User: The target is the probable HTH-type transcriptional regulator LeuO from Salmonella enterica I.

Target sequence: MPEVKTEKPHLLDMGKPQLRMVDLNLLTVFDAVMQEQNITRAAHTLGMSQPAVSNAVARLKVMFNDELFVRYGRGIQPTARAFQLFGSVRQALQLGAK

Starting antibody Fv: VH: EVQLQQSGAELVRAGSSVKMSCKASGYSFTNSYMNWVKQRPGQGLEWIGYIIILVGTPKYNEKFKGKTTLTVDKSSSTAYMQLRSLTSEDSAVYFCARRDAGTKDELKIYWGQGTTLTVSS VL: DIQMTQTTSSLSASLGDRVTISCRASQDIDDWLNWYQQKPDGTVKLLIYYASNLASGVPSRFSGSGSGTDYSLTISNLEQEDIATYFCQQIYGYPKTFGGGTKLEIK

Here is the predicted structure of the unmutated complex.
Amino acid sequence: MPEVKTEKPHLLDMGKPQLRMVDLNLLTVFDAVMQEQNITRAAHTLGMSQPAVSNAVARLKVMFNDELFVRYGRGIQPTARAFQLFGSVRQALQLGAK
Amino acid sequence: EVQLQQSGAELVRAGSSVKMSCKASGYSFTNSYMNWVKQRPGQGLEWIGYIIILVGTPKYNEKFKGKTTLTVDKSSSTAYMQLRSLTSEDSAVYFCARRDAGTKDELKIYWGQGTTLTVSS
Amino acid sequence: DIQMTQTTSSLSASLGDRVTISCRASQDIDDWLNWYQQKPDGTVKLLIYYASNLASGVPSRFSGSGSGTDYSLTISNLEQEDIATYFCQQIYGYPKTFGGGTKLEIK
Repeated sequence: MPEVKTEKPHLLDMGKPQLRMVDLNLLTVFDAVMQEQNITRAAHTLGMSQPAVSNAVARLKVMFNDELFVRYGRGIQPTARAFQLFGSVRQALQLGAK
Repeated sequence: EVQLQQSGAELVRAGSSVKMSCKASGYSFTNSYMNWVKQRPGQGLEWIGYIIILVGTPKYNEKFKGKTTLTVDKSSSTAYMQLRSLTSEDSAVYFCARRDAGTKDELKIYWGQGTTLTVSS
Repeated sequence: DIQMTQTTSSLSASLGDRVTISCRASQDIDDWLNWYQQKPDGTVKLLIYYASNLASGVPSRFSGSGSGTDYSLTISNLEQEDIATYFCQQIYGYPKTFGGGTKLEIK
């Protein structure tokens, strides 16, 4: 694969690598949490421990400088930034898979 | 402030298909989950599924996967539900319910007024 | 699927009464439960989220309680506008299932 420097992208660079400056495993966790809306169920879906999912979310918060998921009662809900980021994440995951 | 306007009542023949709409007001349409719910007369509510508006990704209750298709048109701020192969069991009121992106300790869910579907033989 | 049961389908009470509506889950749902009000004209709104949190704009006479498999909605000082059908919904897992509803009438 050509090792091209690119920066058109937002934080998800494709083609190149995609994907390269971002850990795809973190993006997969983000995707699962958006769909399940529940850390425990996302962990089950991914075959990961709940602490591992929570740690991945914490890394995502630092990476994107946003809370991404805020508490409501003892549940979570996505921030507006999380929804906007999700569009880019889904696009990147689709390109990496297809 | 946020309102969901669902399409009008439908009377359709068994075996046909129908597509109903749920139009949202407001600028944050893309930052939400749009849920769909079925209510048969004198009965409780059944969750059909949701669609994540920005990406158009649906998630279905398994009971409805072969019956329904959820789509969205972001340019018109409208979500759609198509029901196929209609039978009398599909006669119900159908609601859309929008769950918006939130802030800490505040959950916002807005319901449409419902669309009544009557399936005739 | 997680079954949600509201054993009381209809309930009559007087204005000013305190009313409790029950909801039971077929498994532990860890407070992942919402309550909704459906008025006679068919309009639906969220009352309580995550078992005990009052939704914005809902009068404080509404409260939710319970844990595990057993949950309750309480309406204190019943008012005429509280005539409605009340539904619980578990949001713990998919599919998100509802109870059968409890219709509240004023004597």

Every structure and binding effect discussed here is computed, not measured.

Numbering each chain sequentially, would VH T103L with VH K104R disrupt binding to LeuO?

Expert: Yes, predicted binding suffers. In the starting CDR-H3, the VH T103 backbone hydrogen-bonds to target Q77, and VH K104 sits near target R71, a like-charge pairing that arginine would not relieve. The variant cannot be placed reliably, so the cause is unclear. The starting design remains the parent, the best so far.

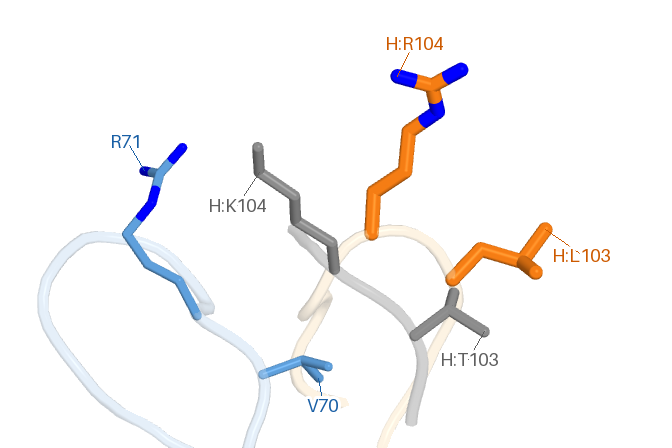
VH T103L and K104R are overlaid on the parent's pose near target V70 and R71, with old side chains gray, new ones orange and target residues blue. In every panel, a dashed line is a polar contact in that particular model; only those that persist from model to model count as bonds in the text.

User: Do VH L54P and V55L compromise binding relative to the parent?

Expert: No, the prediction roughly matches it. In CDR-H2, proline gives up the contact with target Q84, while the new leucine keeps target F86 and reaches G87. These changes may offset each other. The parent stays.

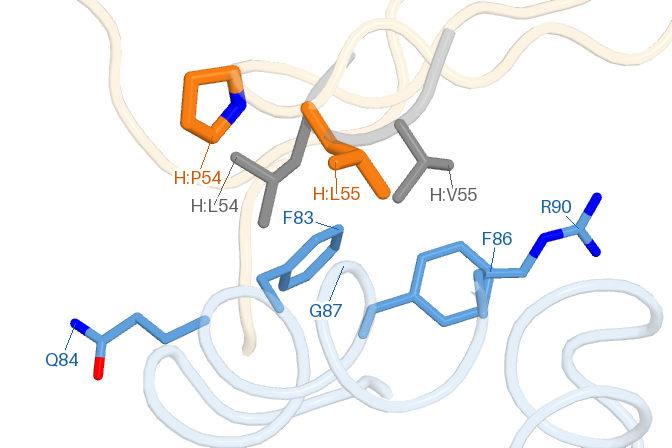
VH L54P and V55L are shown with target Q84, F86 and G87.

User: Do VH N31Y and A101P strengthen binding?

Expert: No, modelled binding gets weaker. Both original residues, in CDR-H1 and CDR-H3, rest against A80 and F83 on a target helix. With no dependable structure for the variant, neither swap can be singled out.

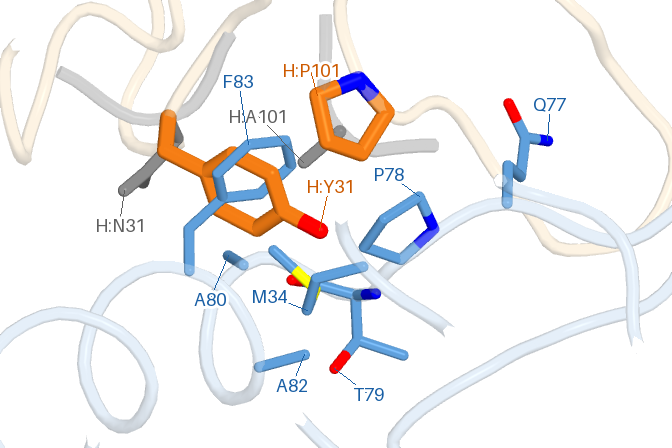
VH N31Y and A101P are overlaid on the parent's pose beside target A80 and F83.

User: Would VL W32E and Y92D disrupt binding?

Expert: No, they enhance predicted binding, and this design becomes the parent. In CDR-L1, VL W32 lay against target N38 and G75; glutamate instead hydrogen-bonds to the G75 backbone. In CDR-L3, VL Y92 only grazed target N38 and R41, whereas aspartate makes backbone hydrogen bonds to both and a salt bridge to target R74. Acidic residues seem to suit this polar, basic patch, though the credit cannot be divided.

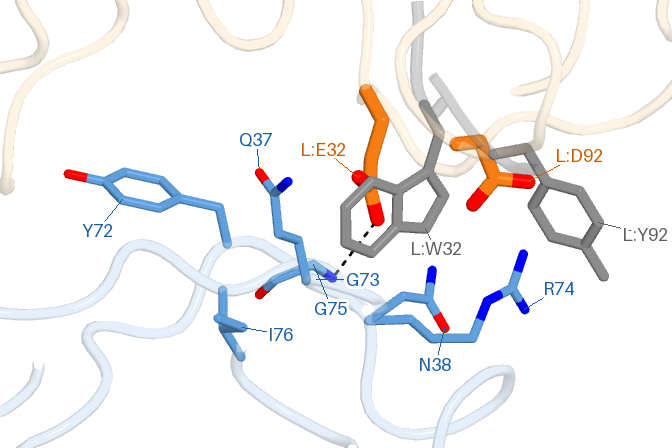
VL W32E and Y92D are shown with target N38, R74 and G75.

User: Do VH V55L and G102K compromise binding relative to this parent?

Expert: Yes, they are predicted to. VH V55 lies against target F86 and R90, and VH G102 shares a backbone hydrogen bond with target P78. The variant's placement is uncertain. Since V55L was tolerated earlier, the long, charged lysine is the likelier problem.

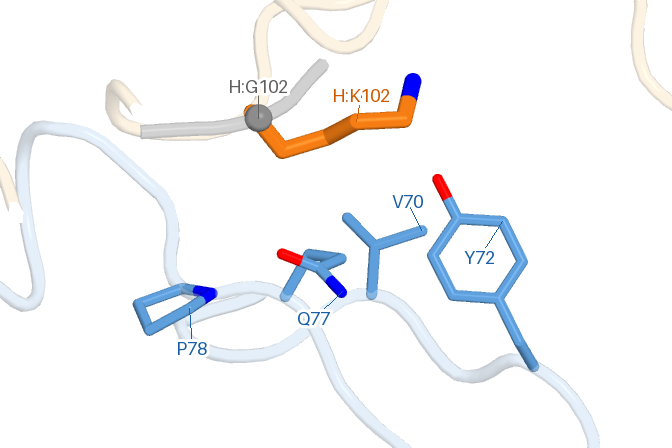
VH G102K is shown with target V70, Q77 and P78.

User: Does VH G102N with VL G93K strengthen binding?

Expert: No, computed binding is far weaker, and no reliable complex emerges. Besides altering the residue bonded to target P78, this design puts lysine where VL G93 skims target R41. Charge repulsion is possible, but so is strain from replacing either glycine.

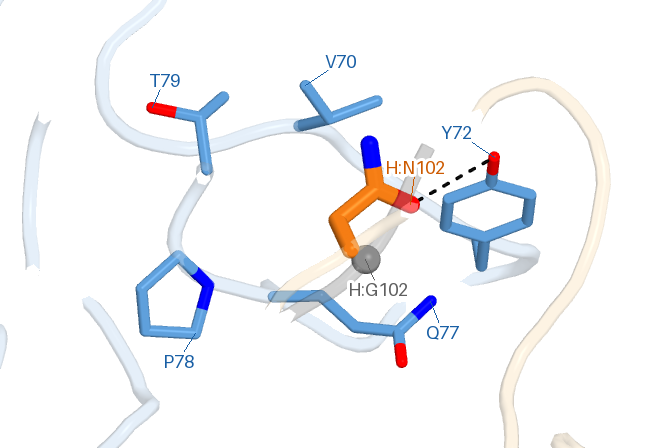
VH G102N is shown with target Q77, P78 and T79.

User: Would VH G102T with VL D92E disrupt binding?

Expert: No, predicted binding improves, and both swaps carry forward. Threonine keeps the backbone bond to target P78 and adds packing against target V70 and Q77, so a compact side chain appears to fit here. At VL 92, the longer glutamate makes its salt bridge with target R41 instead of R74. Either swap could drive the gain.

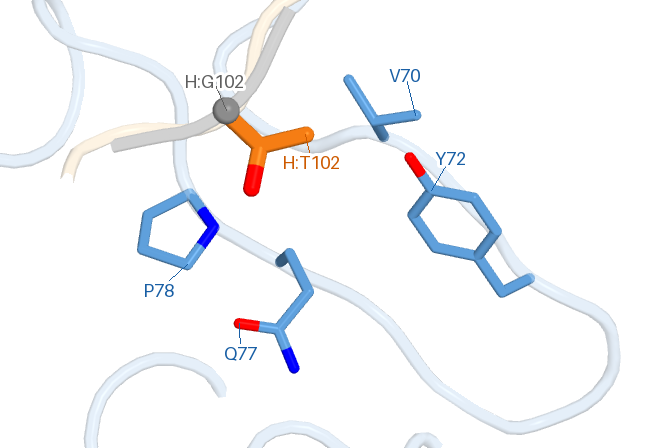
VH G102T is shown with target V70, Q77 and P78.

User: Do VH Y33W and VL D30E compromise binding relative to the new parent?

Expert: Yes, severely, according to the prediction. VH Y33 hydrogen-bonds to the backbone of target M34 and nestles against Q37, P78 and F83. VL D30 holds target R74 through a salt bridge, packing and a bond to its backbone. Tryptophan is bulkier and lacks tyrosine's hydroxyl, and glutamate lengthens the acid's reach. Either might spoil a close fit, but no trustworthy structure shows which.

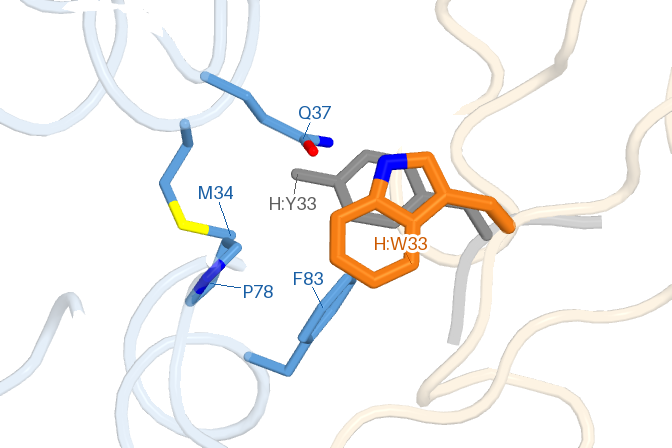
VH Y33W is shown with target M34, Q37, P78 and F83.

User: Do VH Y50I and VL Y50I strengthen binding?

Expert: No, binding is expected to weaken. VH 50 loses its hydrogen bond to the backbone of target Q35 and only brushes Q37. VL 50 still touches target Y72 but loses its packing and hydrogen bond with Q77. Tyrosine's reach and hydroxyl probably matter at one or both sites.

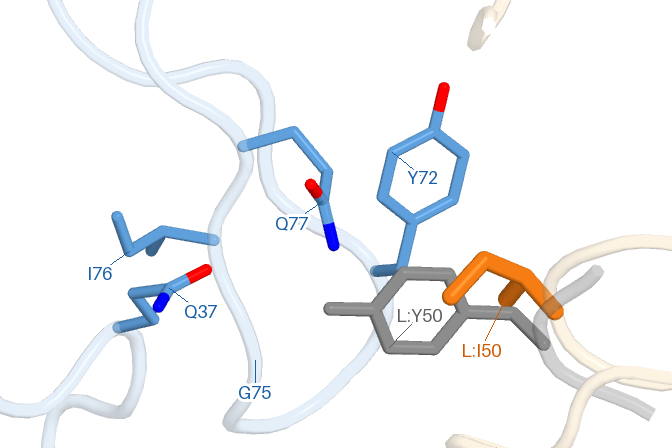
VL Y50I is shown with target Y72 and Q77.

User: Would VH V55W with VL D30Q disrupt binding?

Expert: Yes, predicted binding falls sharply. Tryptophan keeps target F86, adds G87 and bonds to the F83 backbone, but nearby VH T57 loses its hydrogen bond to target R90. Glutamine still contacts target R74, without the salt bridge. The added contacts apparently do not repay what is disturbed.

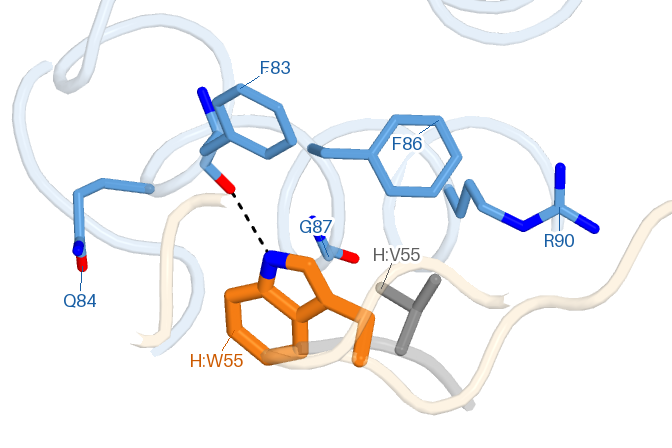
VH V55W is shown with target F83, F86, G87 and R90.

User: Do VH Y50E and R99F compromise binding relative to the parent?

Expert: Yes, the computed loss is large. VH Y50 hydrogen-bonds to the backbone of target Q35, and VH R99, in CDR-H3, to target Q37 and Q77. The new contacts are uncertain, but neither a charged glutamate nor a phenylalanine side chain can donate such bonds, which may explain the loss.

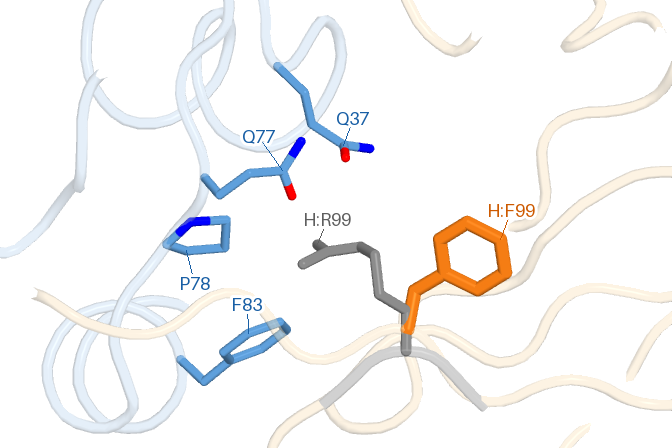
VH R99F is overlaid on the parent's pose near target Q37 and Q77.

User: Does VH I52V with VL Y50R strengthen binding?

Expert: No, modelled binding gets much weaker, with no settled pose. VH I52 leans on target F86, and VL Y50 on target Y72 and Q77. Valine may shorten a useful hydrophobic contact, while arginine removes an aromatic ring and brings positive charge toward a basic stretch of LeuO.

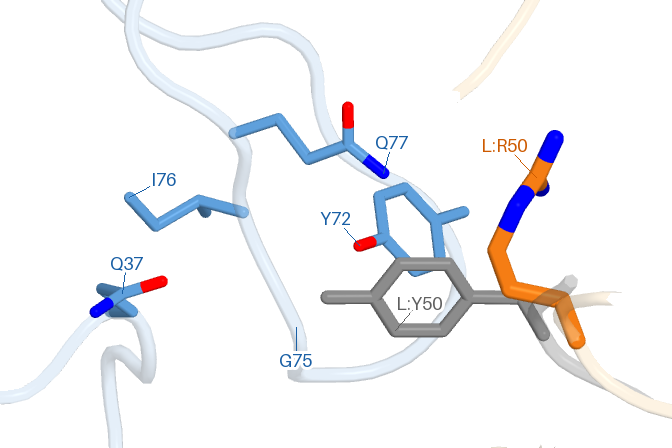
VL Y50R is shown with target Y72, G75 and Q77.

User: Would VH V55L and T103L disrupt binding?

Expert: Yes, the predicted disruption is severe. In this parent, VH V55 touches target F86, while VH T103 hardly meets target V70 and Y72. The variant has no reliable placement, so contacts explain little. Both designs containing T103L lose ground, which casts suspicion on it without isolating it.

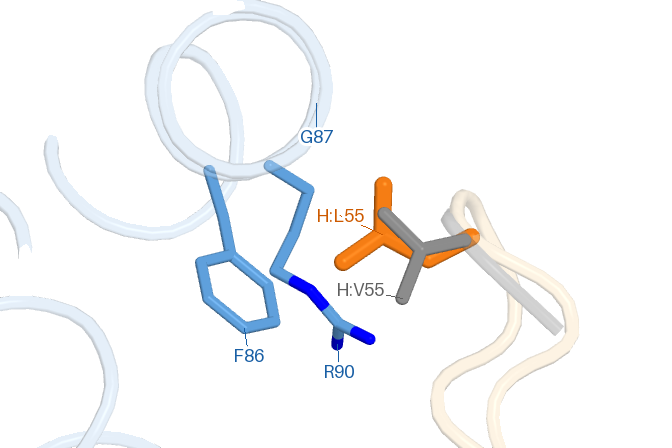
VH V55L is overlaid on the parent's pose beside target F86, G87 and R90.

User: Do VL D28V and D30T compromise binding relative to the parent?

Expert: Yes, predicted binding declines. Both CDR-L1 aspartates form salt bridges with target R74. Valine makes no lasting contact and threonine scarcely reaches it, while VL E92 also loses its salt bridge to target R41. Stripping negative charge from this patch is the likely cost.

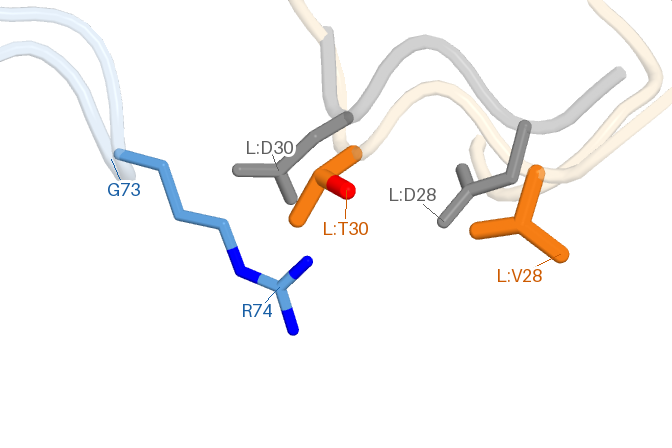
VL D28V and D30T are shown with target G73 and R74.

User: Does VH N31M with VL E92T strengthen binding?

Expert: No, it is computed to bind more weakly. Methionine keeps target A80 and F83 and adds Q84. Threonine retains a backbone hydrogen bond to target R41 but cannot form glutamate's salt bridge, a loss that may outweigh the extra packing.

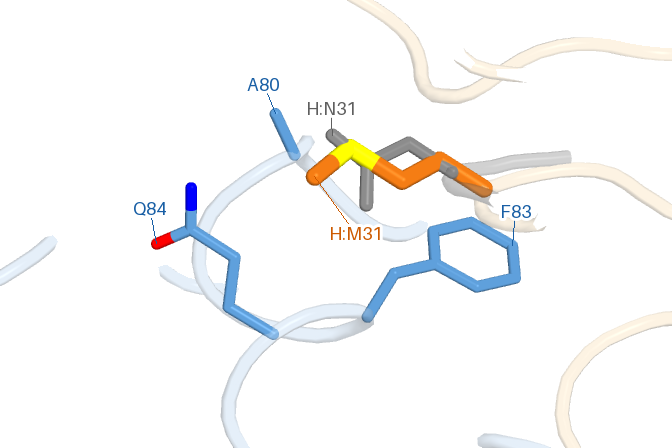
VH N31M is shown with target A80, F83 and Q84.

User: Would VH N31Y and R99Q disrupt binding?

Expert: No, they greatly enhance predicted binding, and both are kept. Tyrosine extends the packing from target A80 and F83 to Q84. Glutamine preserves arginine's hydrogen bonds to target Q37 and Q77 while shedding a positive charge, which may suit this arginine-rich site. N31Y appeared in a weaker design with VH A101P, and methionine reached the same residues in another weaker design, so the added contact alone does not establish the cause.

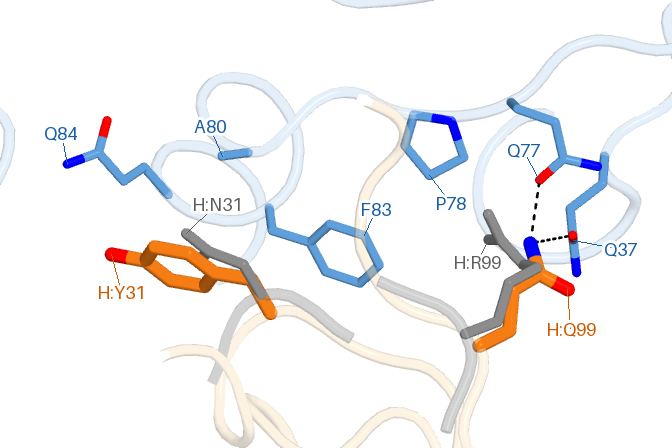
VH N31Y and R99Q are shown with target Q37, Q77, A80, F83 and Q84.

User: Do VH T102S and VL D30N compromise binding relative to this parent?

Expert: No, they are predicted to roughly match it, and the parent stays. Serine keeps the backbone bond to target P78 but drops the packing against V70 and Q77. Asparagine still rests on target R74, without the salt bridge or hydrogen bond. Those interactions therefore look dispensable in this background.

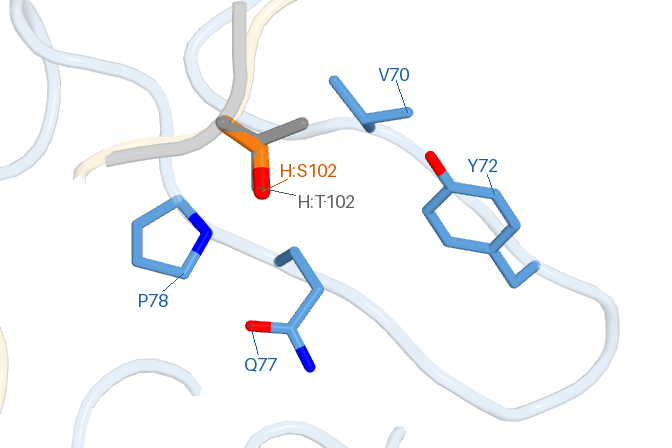
VH T102S is shown with target V70, Q77 and P78.

User: Which design is best overall?

Expert: The one carrying VH N31Y, R99Q and G102T with VL W32E and Y92E, the last reached by way of aspartate. It is predicted to bind far better than the start, with a confidently modelled interface.

Its sequence: VH: EVQLQQSGAELVRAGSSVKMSCKASGYSFTYSYMNWVKQRPGQGLEWIGYIIILVGTPKYNEKFKGKTTLTVDKSSSTAYMQLRSLTSEDSAVYFCARQDATTKDELKIYWGQGTTLTVSS VL: DIQMTQTTSSLSASLGDRVTISCRASQDIDDELNWYQQKPDGTVKLLIYYASNLASGVPSRFSGSGSGTDYSLTISNLEQEDIATYFCQQIEGYPKTFGGGTKLEIK

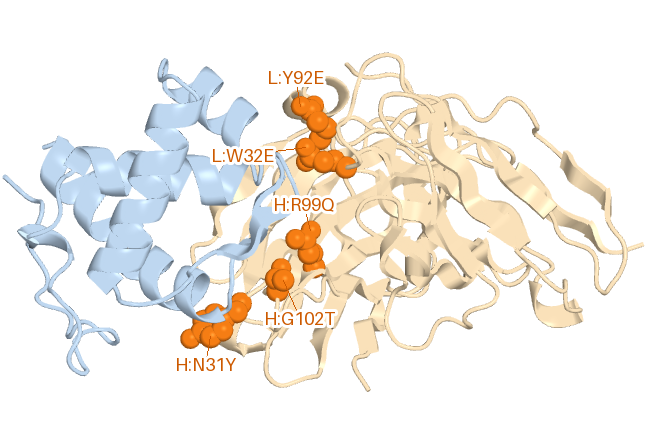
The final complex shows LeuO in pale blue and the Fv in pale orange, with side chains that differ from the start as orange spheres.

User: What does this target want from a binder?

Expert: The predictions favor aromatic and aliphatic side chains against the target helix bearing A80, F83 and F86, supplied by VH Y31, Y33, I52, V55 and A101. Around target Q35, Q37 and Q77, they favor hydrogen-bonding groups: tyrosines at VH 50, VL 50 and VL 94, and neutral glutamine at VH 99. At VH 102, they favor a compact threonine or serine that keeps the backbone bond to target P78.

Toward target N38, R41 and R74, they favor an acidic VL surface, with glutamates at VL 32 and 92 and aspartate retained at VL 28. VL 30 accepts aspartate or asparagine, while designs with longer residues there fare much worse.

Because the swaps come in pairs, individual preferences remain inferences. With that limit, the predictions argue against tryptophan at VH 33 or 55, lysine or asparagine at VH 102, leucine at VH 103, added positive charge on the VL face, and replacing the hydrogen-bonding tyrosines.